Shaping a minibinder against a Sen15 domain protein

A glutamate on one of the target's helices stands out at this site: the starting binder meets its charge, its carbon stem and its backbone. The target is a tRNA-splicing endonuclease subunit Sen15 domain-containing protein from Glomeromycetes.

Target sequence, possibly a single domain of the protein: MRTMNVISALEQITPFCEKYPQSATHLSQVYLDLTKAKAWKEVKVIEIEPLQRCVIFGNANTETETQIIVPCSSSESWSIERITLLFSSLQSFLNKPSYKSVTLAITFPDSTVVYYKVHEGIVPPTNNCVG

Starting minibinder, 77 residues: DEDESEVKLVRRLIRMFSAFMIDAKELVKKKDYEGLKKYYKSFLESIEKIVGSAGDEELFAGMKALVQKFLDRLLNQ

Co-folded model of the target and the binder:
Amino acid sequence: MRTMNVISALEQITPFCEKYPQSATHLSQVYLDLTKAKAWKEVKVIEIEPLQRCVIFGNANTETETQIIVPCSSSESWSIERITLLFSSLQSFLNKPSYKSVTLAITFPDSTVVYYKVHEGIVPPTNNCVG
Amino acid sequence: DEDESEVKLVRRLIRMFSAFMIDAKELVKKKDYEGLKKYYKSFLESIEKIVGSAGDEELFAGMKALVQKFLDRLLNQ
């Protein structure tokens, strides 16, 4: 029974993996981590064409605010400039300038997924998130 | 939901299928259809070996159907 649920999940995400093949492995791993390991009930894959990648909208339950999850590889560098572009692209694409945080879902070669919340804003010159 | 080695098996199958999609697209781009046929057979044998050790015939049938669906779409262009 659970095996058929996994196959159904892969079928839902396959078109996005086909369009963005460089992202296919980490998109698939994060999607399943959220739906199977964390048992999130509402998970939706959204294509963000200006970024040439997909993000995942979802929440752990129906009473929490919807989160934006950005699947990525541990080999990617996230500079301040790249994070700024990420937020501006998402806010423009979604027509929602009030989004102030996203969660990076960082995939590692050992199949570990680490979630790191990133906030938009002017960052003081201290030891804040710098790639 | 059952935790355990089943979650690891599923993640392994996803990694394999994702890699297959990337490589299959390259073979079609090169018009290497003989290579694609060989790769498809080799991929299914690998899936069957892994799933056979887990004893889940429904998972194998499902994976095979997914691969065939993907190839039908890929080759329909």

All structures and effects on binding described here are computed, not measured. The binder faces the target mainly with helices 1 and 3. Every mutation is in the binder, and each variant is compared with the parent, the best design up to that point.

Q: What does p.Met21Val do in helix 1?

A: Predicted affinity increases, and this variant becomes the parent. Methionine lies against target Cys17 and Glu18, whereas valine meets Glu18 and Pro21. Binder Ile14 and Phe17 now reach target Cys17, and Phe17 also touches Glu18. The shorter side chain may give its neighbours room to settle against the target.

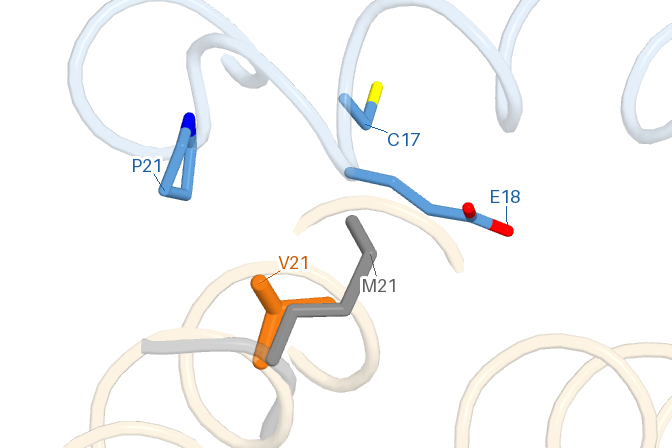
Close-up of p.Met21Val with the old binder laid onto the new pose, showing the old side chain in gray, the new in orange and target Cys17, Glu18 and Pro21 in blue. The close-ups each come from a single predicted structure, whose polar contacts are dashed; the discussion ignores those that don't recur across predictions.

Q: How does p.Phe70Tyr fare in helix 3?

A: Predicted binding is much weaker, so phenylalanine stays. Its ring rests against target Glu18, while the variant has no reliable pose. The added hydroxyl may be hard to accommodate, but there are no contacts to confirm this.

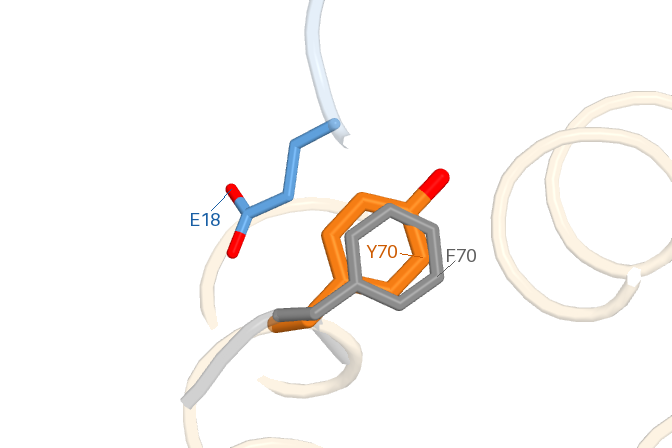
The p.Phe70Tyr variant laid onto the parent's pose, beside target Glu18.

Q: What follows from p.Lys25Tyr in helix 1?

A: The modelled interaction gets far weaker, and the parent stands. Lysine donates a hydrogen bond to the backbone of target Glu18. A rigid ring may be unable to reproduce that geometry, although the variant's placement is too uncertain to tell.

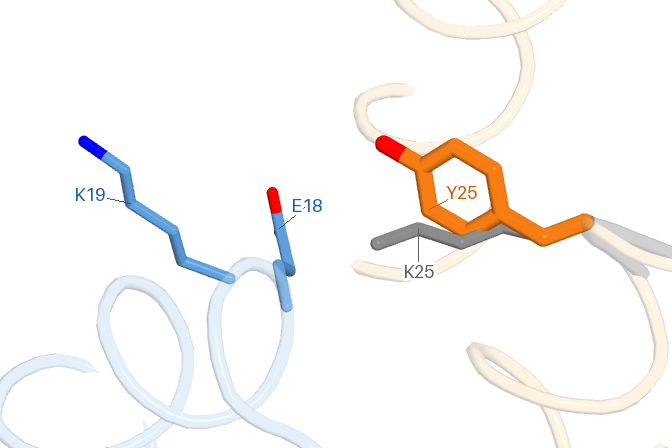
The p.Lys25Tyr variant overlaid on the parent's pose, with target Glu18 and Lys19.

Q: And p.Lys25Ala at the same position?

A: Predicted affinity decreases sharply, and lysine is kept. Alanine's methyl group cannot hydrogen-bond to the backbone of target Glu18, and no dependable pose emerges. Since small and large replacements both do poorly, losing lysine is a likelier cause than crowding alone.

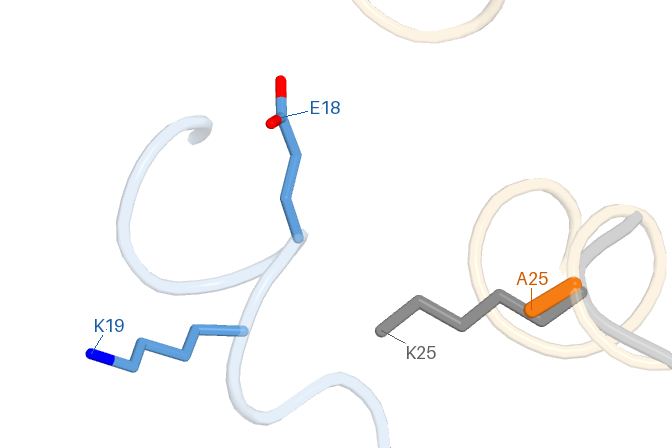
Target Glu18 and Lys19, with p.Lys25Ala laid onto the parent's pose.

Q: What is the effect of p.Arg73Tyr in helix 3?

A: Predicted binding is far weaker, so the mutation is dropped. Arginine forms a salt bridge with target Glu18, which neutral tyrosine cannot do. The missing charge pair is a plausible cause, though the variant cannot be placed with confidence.

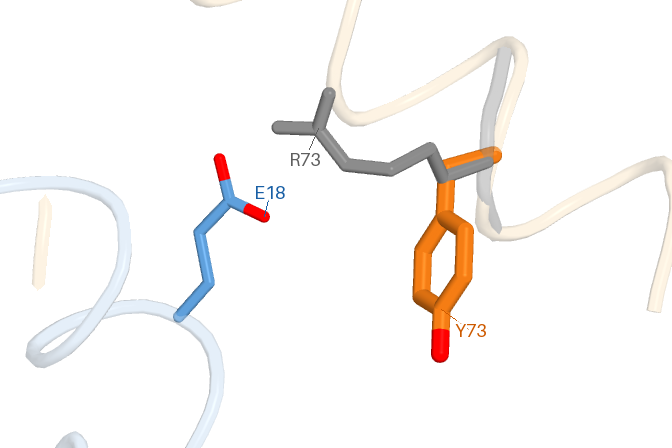
The p.Arg73Tyr variant superimposed on the parent's pose, next to target Glu18.

Q: What happens with p.Val10Phe in helix 1?

A: Predicted affinity is about the same, and valine remains. Valine touches target Val6, Ala9 and Leu32. Phenylalanine keeps these and adds target Leu10, Ile13 and Ser28, but binder Val7 loses target Leu32 and Lys36. The gains and losses may cancel, so a larger footprint at one position need not help the whole design.

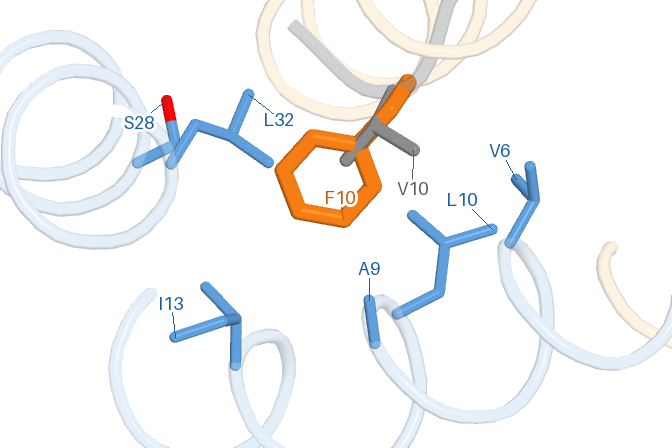
Close-up of p.Val10Phe among target Val6, Ala9, Leu10, Ile13, Ser28 and Leu32.

Q: How does the design respond to p.Leu59Tyr in helix 3?

A: The modelled interaction gets weaker, and leucine stays. It sits against target Val6 and Ile7, a nonpolar patch that may suit it better than a longer ring with a polar tip. The variant's pose is uncertain, so this reading is tentative.

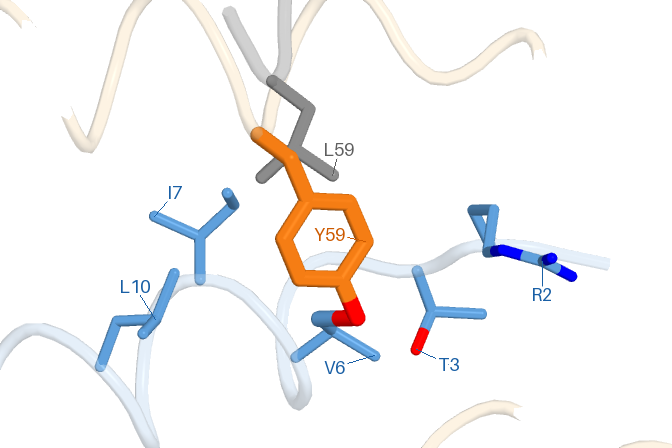
Close-up of p.Leu59Tyr with target Arg2, Thr3, Val6, Ile7 and Leu10.

Q: What does p.Phe70Met change?

A: Predicted affinity decreases, leaving the parent in place. Methionine keeps the contact with target Glu18 and adds Thr14, while binder Ile14 and Lys25 gain packing. However, binder Glu6, Val7 and Arg11 lose target Val6, Leu32 and Gln29, respectively. Swapping a ring for a flexible chain in helix 3 seems to alter how helix 1 sits.

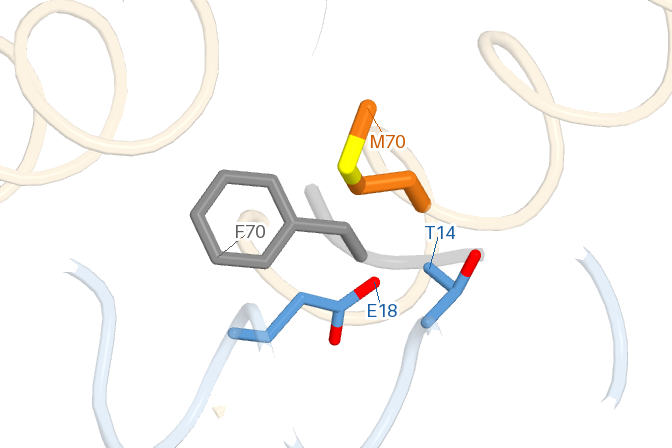
Close-up of p.Phe70Met near target Thr14 and Glu18.

Q: What comes of p.Ile14Phe in helix 1?

A: Predicted binding is weaker, and isoleucine is retained. It fits among target Leu10, Ile13, Cys17, Ala24 and Ser28; phenylalanine gains Leu32 but gives up Cys17 and Ala24. Binder Leu13, Phe17 and Ser18 also lose contacts, suggesting that the ring props this stretch of helix away from the target.

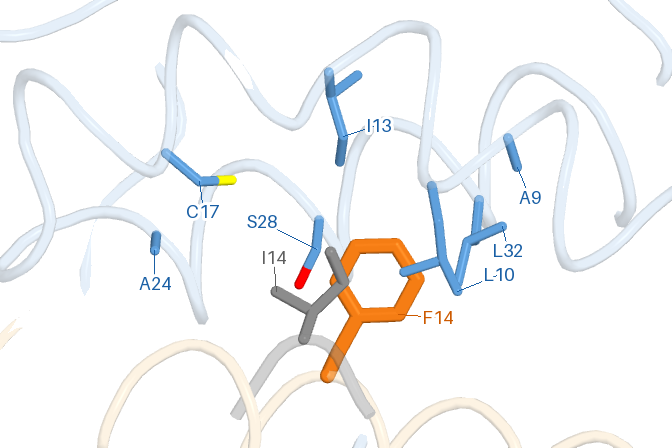
Target Ala9, Leu10, Ile13, Cys17, Ala24, Ser28 and Leu32 around p.Ile14Phe.

Q: What about p.Ser18Gly, a turn further along?

A: The modelled interaction weakens, so serine stays. Serine rests on target Pro21, whereas glycine only grazes Pro21 and Ala24. Binder Arg11 also loses target Gln29, and binder Ile14 loses target Cys17. Glycine may leave a gap, and its flexibility may loosen the helix.

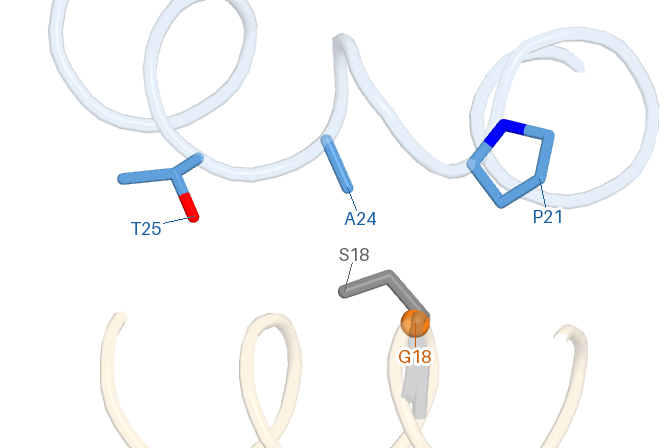
Close-up of p.Ser18Gly facing target Pro21, Ala24 and Thr25.

Q: How does p.Phe70Trp compare with the parent?

A: Predicted affinity decreases, and the variant is set aside. Tryptophan lies against target Glu18 as phenylalanine does, and the only loss is between binder Arg11 and target Gln29. These contacts do little to explain the result.

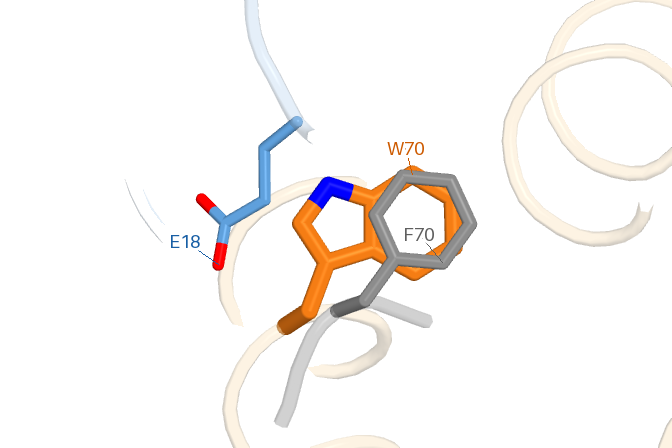
Close-up of p.Phe70Trp beside target Glu18.

Q: What results from p.Lys25Ser?

A: Predicted binding is weaker, and lysine again stays. No trustworthy pose is available. Serine can donate a hydrogen bond but is probably too short to reach the backbone of target Glu18. Taken with tyrosine and alanine, it suggests that lysine's flexible reach, its charge or both matter here.

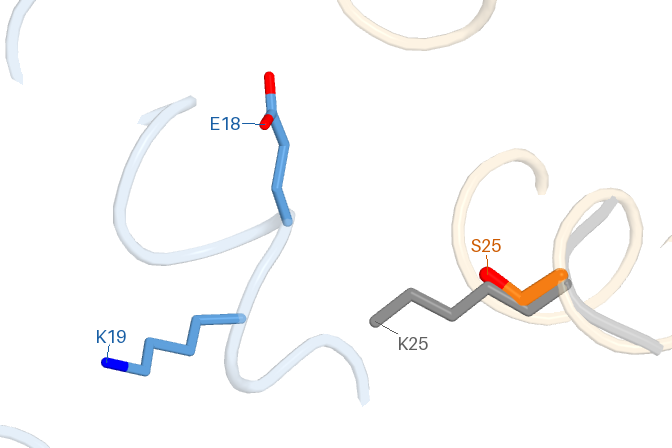
The p.Lys25Ser variant laid onto the parent's pose, near target Glu18 and Lys19.

Q: Where does p.Phe70Leu leave the design?

A: The modelled interaction gets weaker, so the parent is unchanged. Leucine still touches target Glu18, but the binder shifts: its Ile14 and Ser18 gain contacts, while its Glu6 loses target Val6 and its Val7 loses target Leu32 and Lys36. With tyrosine, methionine and tryptophan also falling short, phenylalanine's particular shape appears to matter more than hydrophobicity or aromaticity alone.

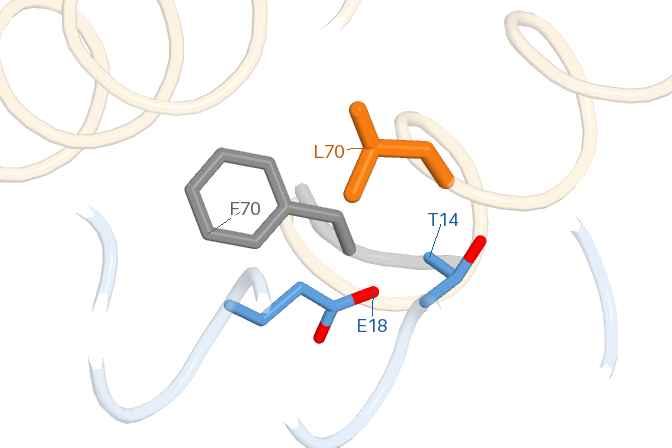
Target Thr14 and Glu18 alongside p.Phe70Leu.

Q: What does p.Gly62Tyr do in helix 3?

A: Predicted affinity increases greatly, and this variant becomes the parent, carrying p.Met21Val with it. Glycine makes no consistent contact, whereas tyrosine lies across target Ile7, Leu10 and Glu11. Binder Glu58 gains target Ile7 as binder Leu59 loses it, binder Leu66 reaches target Thr14, and binder Glu6 hydrogen-bonds to target Asn5. The ring probably fills vacant space and covers nonpolar surface that glycine leaves open.

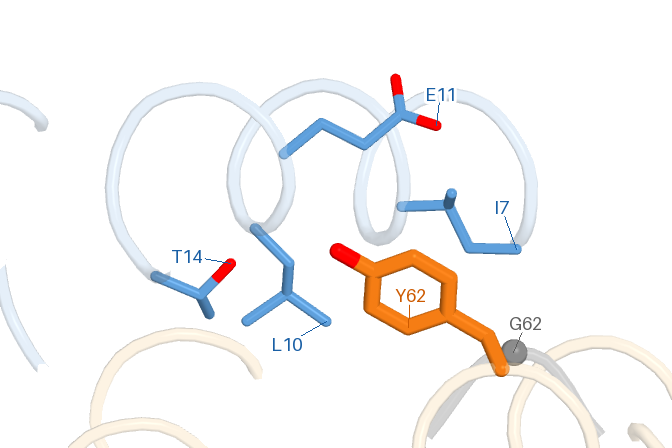
Close-up of p.Gly62Tyr with target Ile7, Leu10, Glu11 and Thr14.

Q: How does p.Arg11Ile fare in helix 1?

A: Predicted binding is essentially unchanged, and arginine is kept. Arginine touches target Leu32 and hydrogen-bonds to Ser111; isoleucine touches target Gln29 and Leu32. Binder Val10 gains target Leu10, while binder Glu6 loses its salt bridge to target Lys36. Added packing may offset the lost polar links.

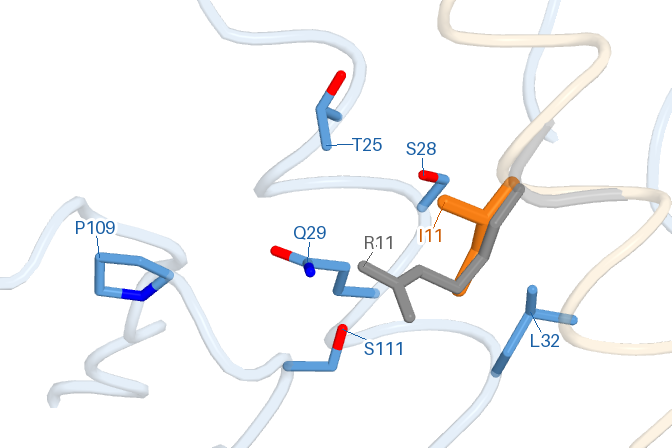
Close-up of p.Arg11Ile with target Thr25, Ser28, Gln29, Leu32, Pro109 and Ser111.

Q: What is the effect of p.Glu6Asp in helix 1?

A: The modelled interaction holds about steady, and the mutation is not carried forward. Glutamate touches target Arg2, Asn5 and Val6, with a hydrogen bond to Asn5 and a salt bridge to Lys36. The shorter aspartate keeps only Val6. Those polar links may contribute little, perhaps because water competes for them.

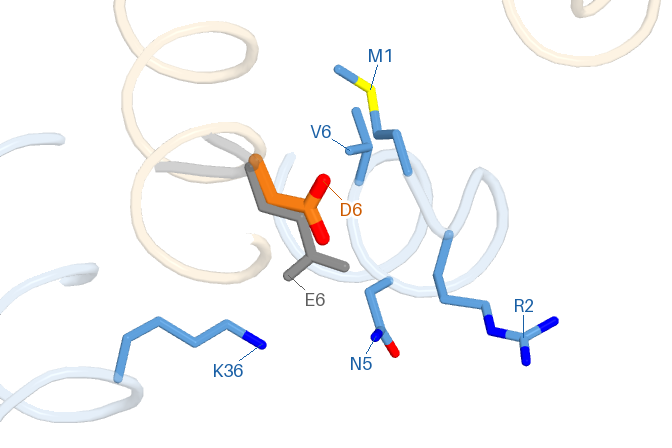
Target Met1, Arg2, Asn5, Val6 and Lys36 around p.Glu6Asp.

Q: What happens with p.Ile14Thr?

A: Predicted affinity decreases, and isoleucine stays. Threonine keeps target Ser28 but loses Leu10, Ile13, Cys17 and Ala24, and binder Glu6 parts from target Asn5. Threonine is branched like isoleucine but smaller and polar. Together with the phenylalanine result, this points to a pocket suited to a medium-sized nonpolar side chain.

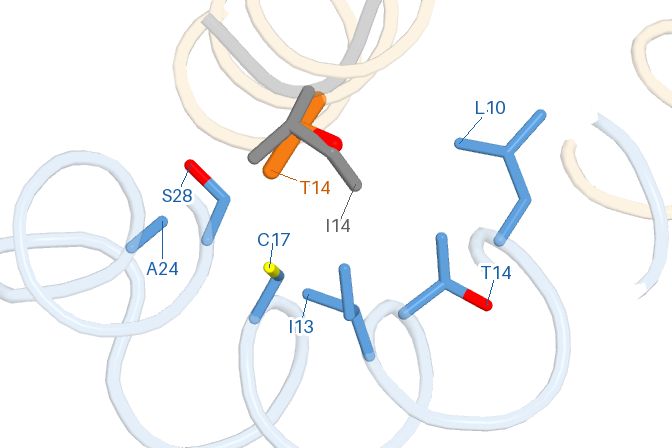
Close-up of p.Ile14Thr among target Leu10, Ile13, Thr14, Cys17, Ala24 and Ser28.

The best design overall is p.Met21Val + p.Gly62Tyr. Its predicted binding is far stronger than that of the starting design, and its interface is modelled with confidence.

Final sequence: DEDESEVKLVRRLIRMFSAFVIDAKELVKKKDYEGLKKYYKSFLESIEKIVGSAGDEELFAYMKALVQKFLDRLLNQ

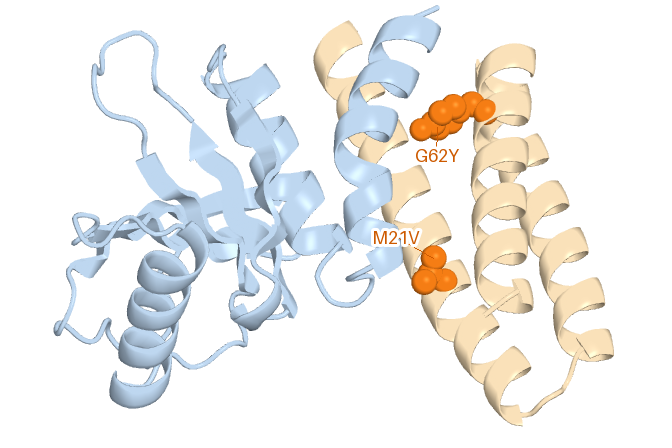
The whole final complex, with the target in pale blue, the binder in pale orange and the side chains from p.Met21Val + p.Gly62Tyr as orange spheres.

The predictions favor a binder that covers the target's nonpolar helical surface with closely fitted side chains. On the binder, that means tyrosine at 62 over target Ile7, Leu10 and Glu11, isoleucine at 14 beside target Leu10, Ile13 and Cys17, and leucine at 59 against target Val6. Near target Pro21, they prefer compact valine to methionine at binder position 21, and serine to glycine at 18.

Around target Glu18, the predictions favor binder Phe70 for packing and Arg73 for a salt bridge. They also favor binder Lys25, though it is varied only before Tyr62 arrives and its hydrogen bond is not among the final contacts. Binder positions 6, 10 and 11 each tolerate the one replacement tried. The changes to avoid, on these predictions, are removing the positive side chains near target Glu18, replacing binder Phe70, putting a small polar residue at 14, and adding rings at 14 or 59, where aliphatic side chains already fit.